# Changing a minibinder against UDP-N-acetylenolpyruvoylglucosamine reductase

The target was UDP-N-acetylenolpyruvoylglucosamine reductase from Actinomycetes.

Target sequence: MDSPGSSESGTGLRVDTTGCAVDDLVYCGAVQVAADSAEPWDGIVERAVTEGWLGVEALSGLPGSIADVTLANASAYGQSVSDAVVSVRTWDRSVDRQRTFAAVECGFGPGTSRFTERLADGSRRYDVREVTLLLKQGDLTAPIRDDALAARLGITSGQRVPLARVRRAVLGD

Starting binder: MPEESFTEEERELLEEAAREMRLLDEQGNEELWREMEKIYSAILFSRKFGGPISPRVKERFEKLSRKIRERQ

This is the structural model for those sequences.
């Protein structure tokens, strides 16, 4: 679905909500979201808050593209990009072909992933082309366990709030 | 990563699905690759939100794996 006539945020997303289809897989209650590598991260988060896709709302306002935040496994307030990733499609410059990595193959850790690898000439080995996320559908967050976020929201640890409330709190008061 | 909270069966299925995705990727078979990606997502979703993997997910995995092997 496109959002023409507004900002470029979230317009390059390919969204699959068919997990509830009669002849489909049993991941009803989530969506797969594929984004081209240059898609602005905060545009995806804004779209997710608007559509009720939870799991990235606390990563509001992070700079860069989905490729940038995936490469770094960006984390804040108890959420990490890697928790949402299904797969990363790349061009592998060392062998000059497409290479797609499932999340278990991405080597995600604090501040890092397989995609930080550089070739001898200093360029990155992998050109990230597409990232696919899996996000749960819902109006409310998962229970909030991060103390800084709970304090910012004025809630007790373990409570759930609307996604938009988290985004507003994270973006600034 | 989520591996800490997966059962052995869940981990094995994820790894097997990832291997099949890699083979399909090498063959340029995007259509079957995306079908296997949906199965991979279903396994992840099961673990995060529901407990054991649904028999339907296992059936879809086995059916697709058989289809992939029959192309050999």

All structures and outcomes here were computed, not measured by experiment.

## Step 1: K38V

K38V replaced a lysine in the binder's second helix that formed a salt bridge with target D16 and a hydrogen bond with T18. Predicted affinity held about steady, so the starting design remained the incumbent. Valine only grazed the target, which suggested that the lysine's polar contacts were dispensable.

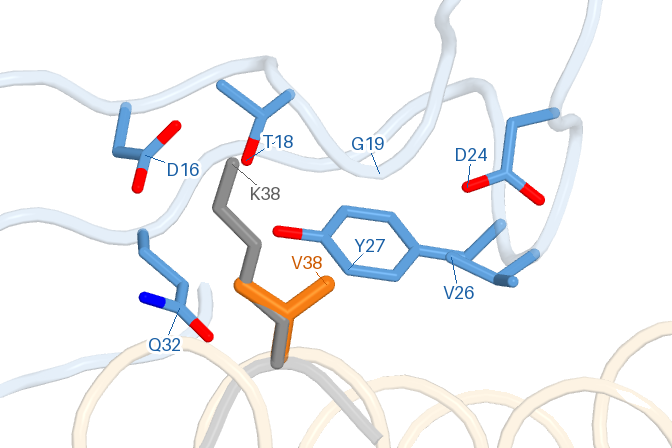
K38V near target D16, T18 and Y27, with the old side chain gray, the new one orange and target residues blue. Here and below, any dashes link polar atoms that lie close in one sampled model; some don't hold up in repeat predictions, and the text doesn't count them.

## Step 2: R56M

Binder R56, in the third helix, hydrogen-bonded to the backbone of target V22 and lay against D23. R56M left the modelled complex about as stable and was not kept. Methionine merely brushed target L25, so the arginine's contacts probably contributed little.

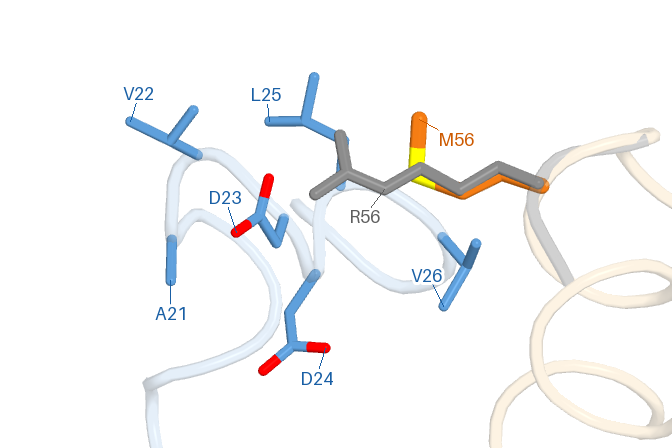
R56M beside target V22, D23 and L25.

## Step 3: D25L

D25L removed an aspartate in the binder's first helix that hydrogen-bonded to target Q98 and to both the side chain and backbone of T100. The prediction was far looser binding, and the incumbent stayed. The binder could no longer be placed reliably. Leucine's side chain cannot form hydrogen bonds, so this target strand probably needed a polar partner.

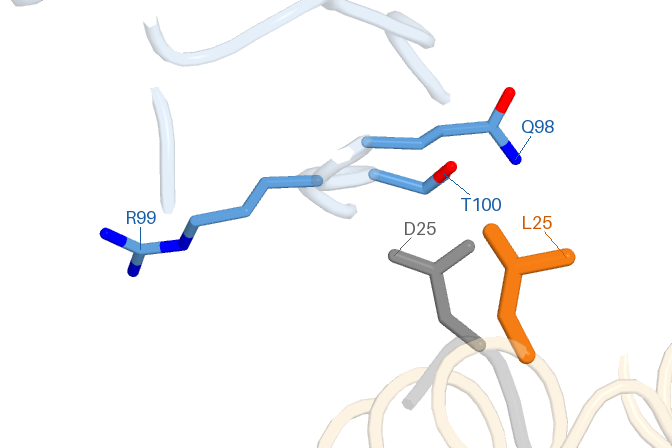
D25L at target Q98, R99 and T100.

## Step 4: E37N

Binder E37, in the second helix, rested on target V86 and T132 and hydrogen-bonded to S87 and T132. Given E37N, the model expected diminished binding, and the change was dropped. Asparagine hardly reached the target, and binder S41 lost its packing on target Q32 and L134. A shorter, neutral side chain was apparently a poor substitute despite being polar.

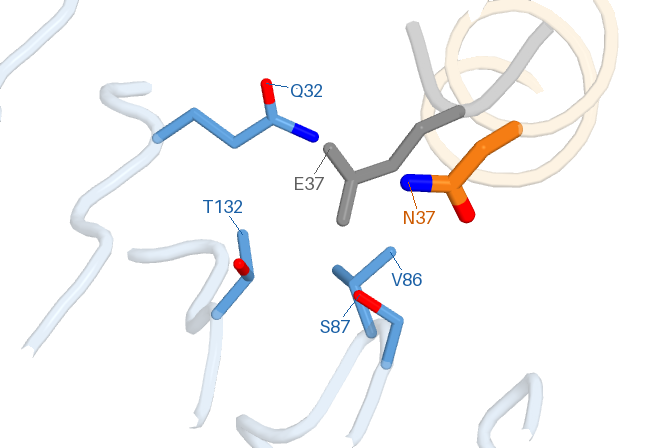
E37N near target Q32, V86, S87 and T132.

## Step 5: E37F

E37F put an aromatic ring in place of the same glutamate, which touched target V86, S87 and T132. This binder was predicted to bind far less avidly than the incumbent and was discarded. No dependable bound arrangement emerged. Together with the asparagine result, this suggested that the site needed both reach and polarity.

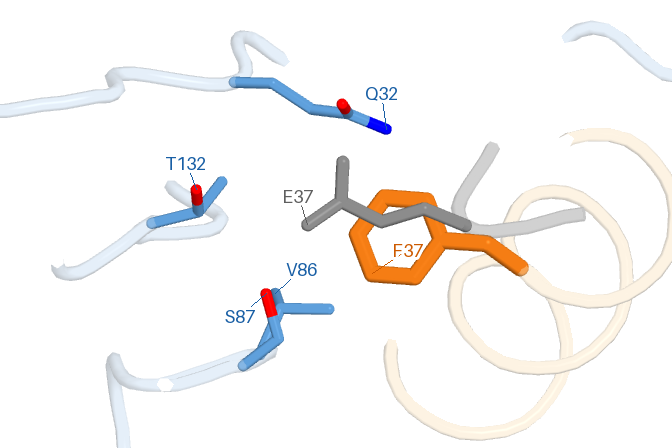
E37F near target V86, S87 and T132.

## Step 6: E26L

Binder E26, in the first helix, barely reached target R97. With E26L, predicted affinity stayed about level, and the incumbent was retained. Leucine made equally faint contact. Losing a charge probably cost little here because, unlike neighboring position 25, this one was hardly engaged.

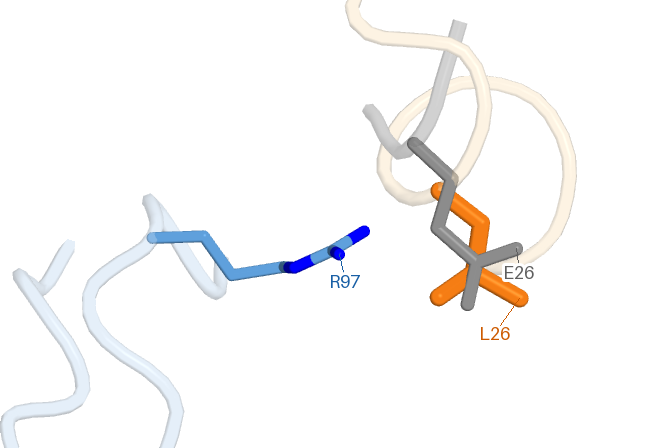
E26L beside target R97.

## Step 7: S41T+F45M

In the binder's second helix, S41 lay against target Y27, Q32 and L134, while F45 covered Y27, G29 and A30. S41T+F45M destabilized the modelled complex and was not kept. Threonine retained only L134, and methionine touched Y27, A30 and L134. Either the added branch at 41 or the loss of a flat ring at 45 could have spoiled the fit.

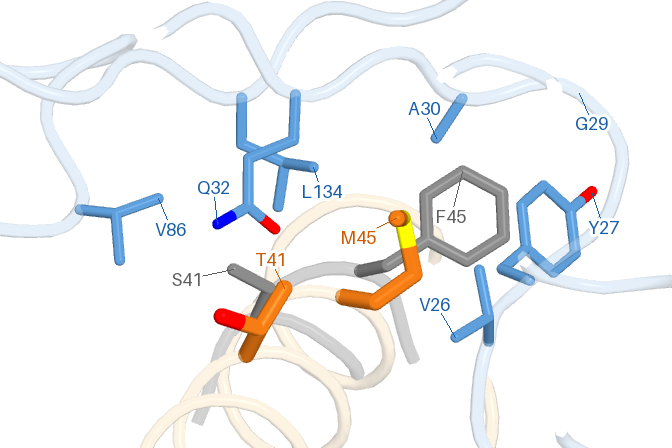
S41T+F45M among target Y27, G29, A30, Q32 and L134.

## Step 8: R22Y+E37L

R22Y+E37L replaced a first-helix arginine that grazed target E105, along with the glutamate bonded to target S87 and T132. Looser binding was predicted, so the incumbent stayed. Tyrosine settled against target R99, while leucine kept only the contact with V86. Lost hydrogen bonding at 37 would fit the earlier results, although the tyrosine may have shared the blame.

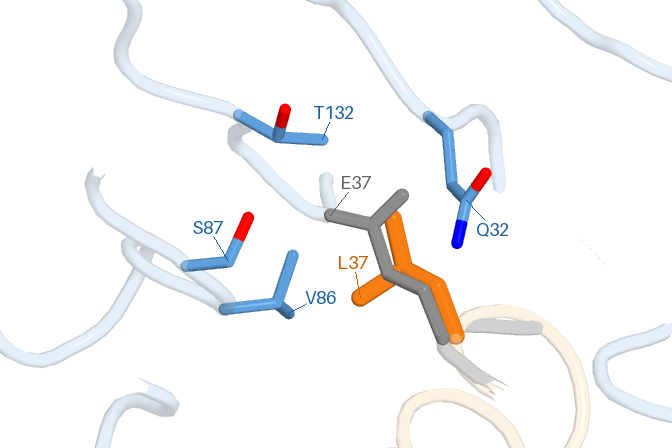
E37L near target V86, S87 and T132.

## Step 9: R56F

R56F again removed the binder arginine that met target V22 and D23. The model expected essentially unaltered binding, and the change was left behind. Phenylalanine found no lasting contact with the target, reinforcing the inference that little depended on this position.

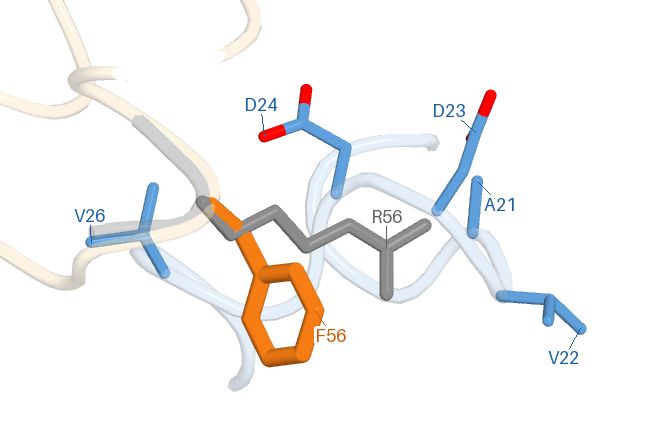
R56F near target V22, D23 and D24.

## Step 10: K48R

Binder K48, in the second helix, hydrogen-bonded to the backbone of target D83. The binder with K48R was predicted to bind more avidly and became the incumbent. Arginine bonded to the backbone of target S82, D83, A84 and V85 and packed against D83 and A84. Its broad guanidinium group can donate hydrogen bonds in several directions, which likely suited this run of carbonyls. The gain came despite lost contacts elsewhere, including the bond from binder D25 to target Q98.

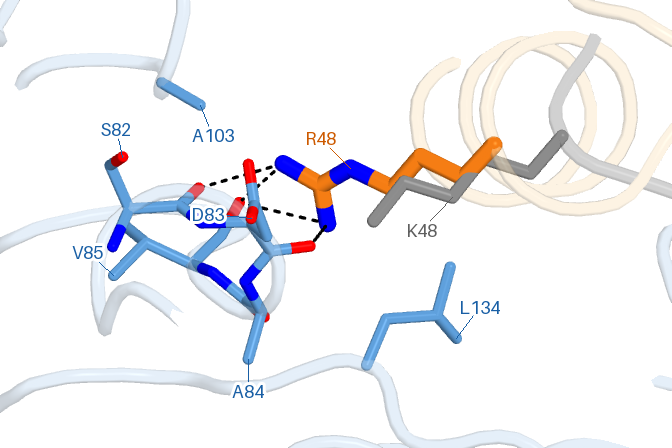
K48R at target S82, D83, A84 and V85.

## Step 11: E16G+R48K

E16G+R48K replaced a first-helix glutamate with no persistent target contact and removed the new arginine from target S82 through V85. Predicted affinity fell, so the incumbent kept R48. Glycine made no lasting contact either, and lysine bonded only to the backbone of target D83. The reversal agreed with step 10, though glycine might also have weakened its helix.

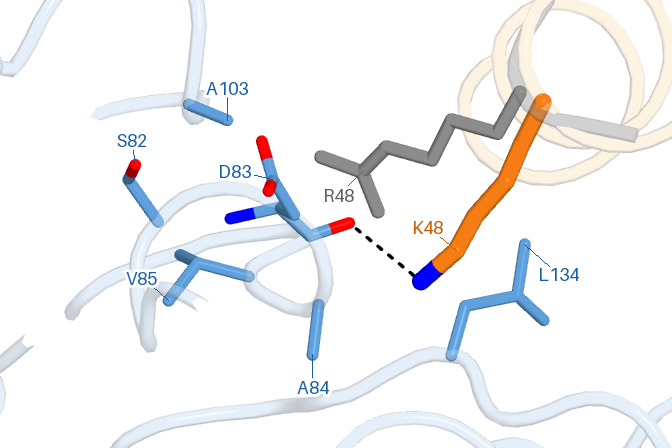
R48K at target S82, D83, A84 and V85.

## Step 12: R22Q+I39Y

In the incumbent, binder R22 formed a salt bridge with target E105 and bonded to the T100 backbone, while lying near the like charge of R99. Binder I39, in the second helix, had no regular target contact. R22Q+I39Y destabilized the predicted complex and was dropped. Glutamine only skimmed R99 and E105, and tyrosine found no steady partner. The lost arginine contacts were a plausible cause, but an effect of tyrosine on the binder itself could not be excluded.

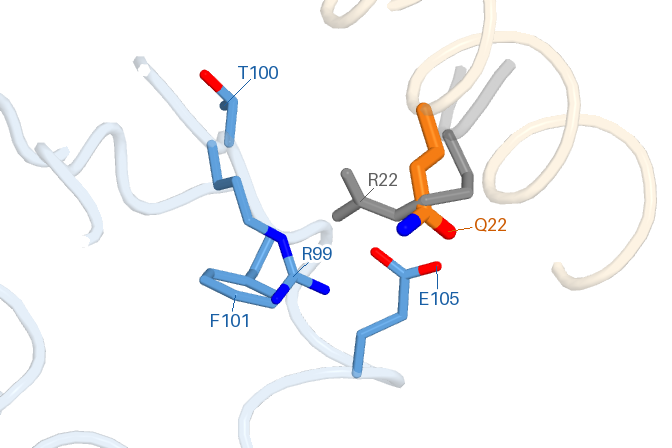
R22Q near target R99, T100 and E105.

## Step 13: D25E+R56K

Binder D25 now lay against target R99 and T100 and hydrogen-bonded to T100, while binder R56 formed a salt bridge with target D24. With D25E+R56K, the prediction was tighter binding, and this design became the incumbent. Glutamate kept the aspartate's contacts and regained the bond to target Q98. Lysine rested on D24 without the salt bridge, and binder L44 and F45 gained packing on target L134. Glutamate's extra reach was an attractive explanation, given the earlier tolerance at 56, but neither change was tested alone.

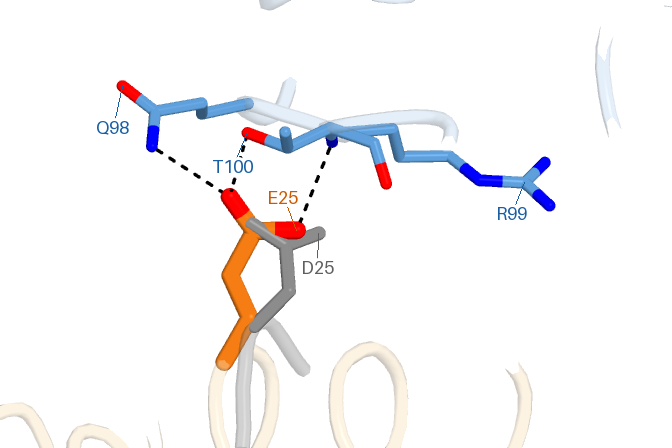
D25E at target Q98, R99 and T100.

## Step 14: R19A+F49Y

Binder R19, in the first helix, scarcely touched target E105, and F49, in the second, lay on target L135 and K136. Given R19A+F49Y, the model expected much the same binding, and the incumbent stayed. Alanine remained marginal, while tyrosine kept K136 and traded L135 for target L54. Preserving an aromatic ring may have been enough.

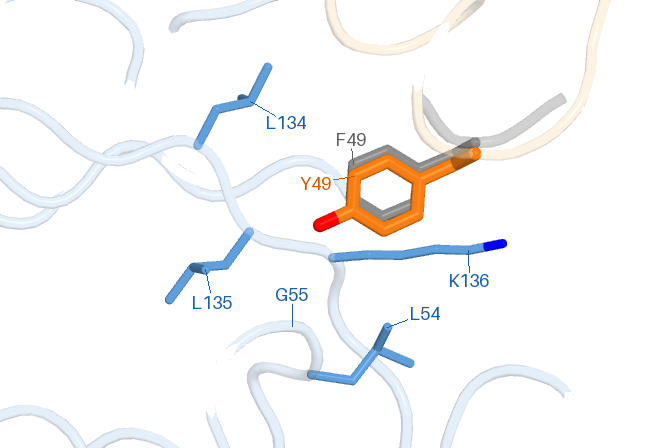
F49Y near target L54, L135 and K136.

## Step 15: S41F

Binder S41 hydrogen-bonded to target Q32 in the incumbent. The binder with S41F was predicted to bind less avidly and was not kept. Phenylalanine packed on target Q32 and V86 but could not supply that bond. As the threonine variant had also hinted, the site probably had little room for more than serine.

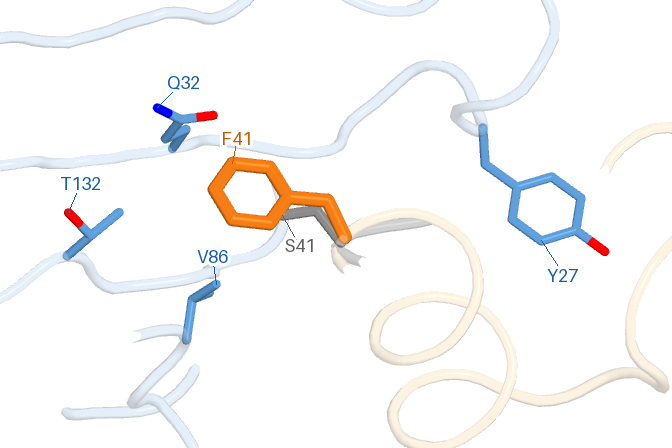
S41F near target Y27, Q32 and V86.

## The resulting design

The best design overall came from step 13 and carried D25E+K48R+R56K. It was predicted to bind far better than the starting binder, with a confidently modelled interface.

Final binder: MPEESFTEEERELLEEAAREMRLLEEQGNEELWREMEKIYSAILFSRRFGGPISPKVKERFEKLSRKIRERQ

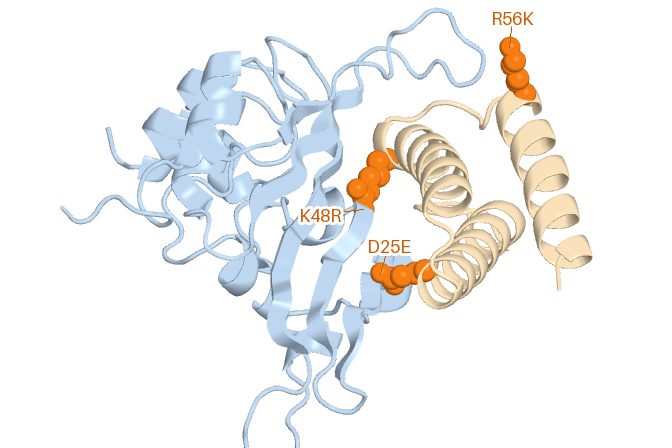
The whole final complex, with the target pale blue, the binder pale orange and side chains that differ from the start as orange spheres.

## What this target wants from a binder

The predictions favored polar side chains able to reach the target's hydrogen-bonding groups. These were arginine at binder position 48 for the backbone of target S82 through V85, an acidic residue at 25 for target Q98 and T100, and glutamate at 37. Binder E37 and the small S41 both ended up bonded to target Q32. Arginine at 22, paired with target E105, also looked worth keeping, though it was never changed alone.

Aromatic and aliphatic side chains on the second helix supplied the main modelled packing. Binder Y40 lay on target V86, A102 and V104, binder L44 on V86 and L134, and binder F45 on Y27, G29, A30, L134 and K136. Y40 and L44 were never varied, so their roles were inferred from contacts. Either phenylalanine or tyrosine appeared acceptable at 49, and binder positions 26, 38 and 56 tolerated hydrophobic replacements without predicted gain.

The predictions argued against hydrophobic residues at 25 or 37, a shorter neutral side chain at 37, added bulk at 41 and a return to lysine at 48.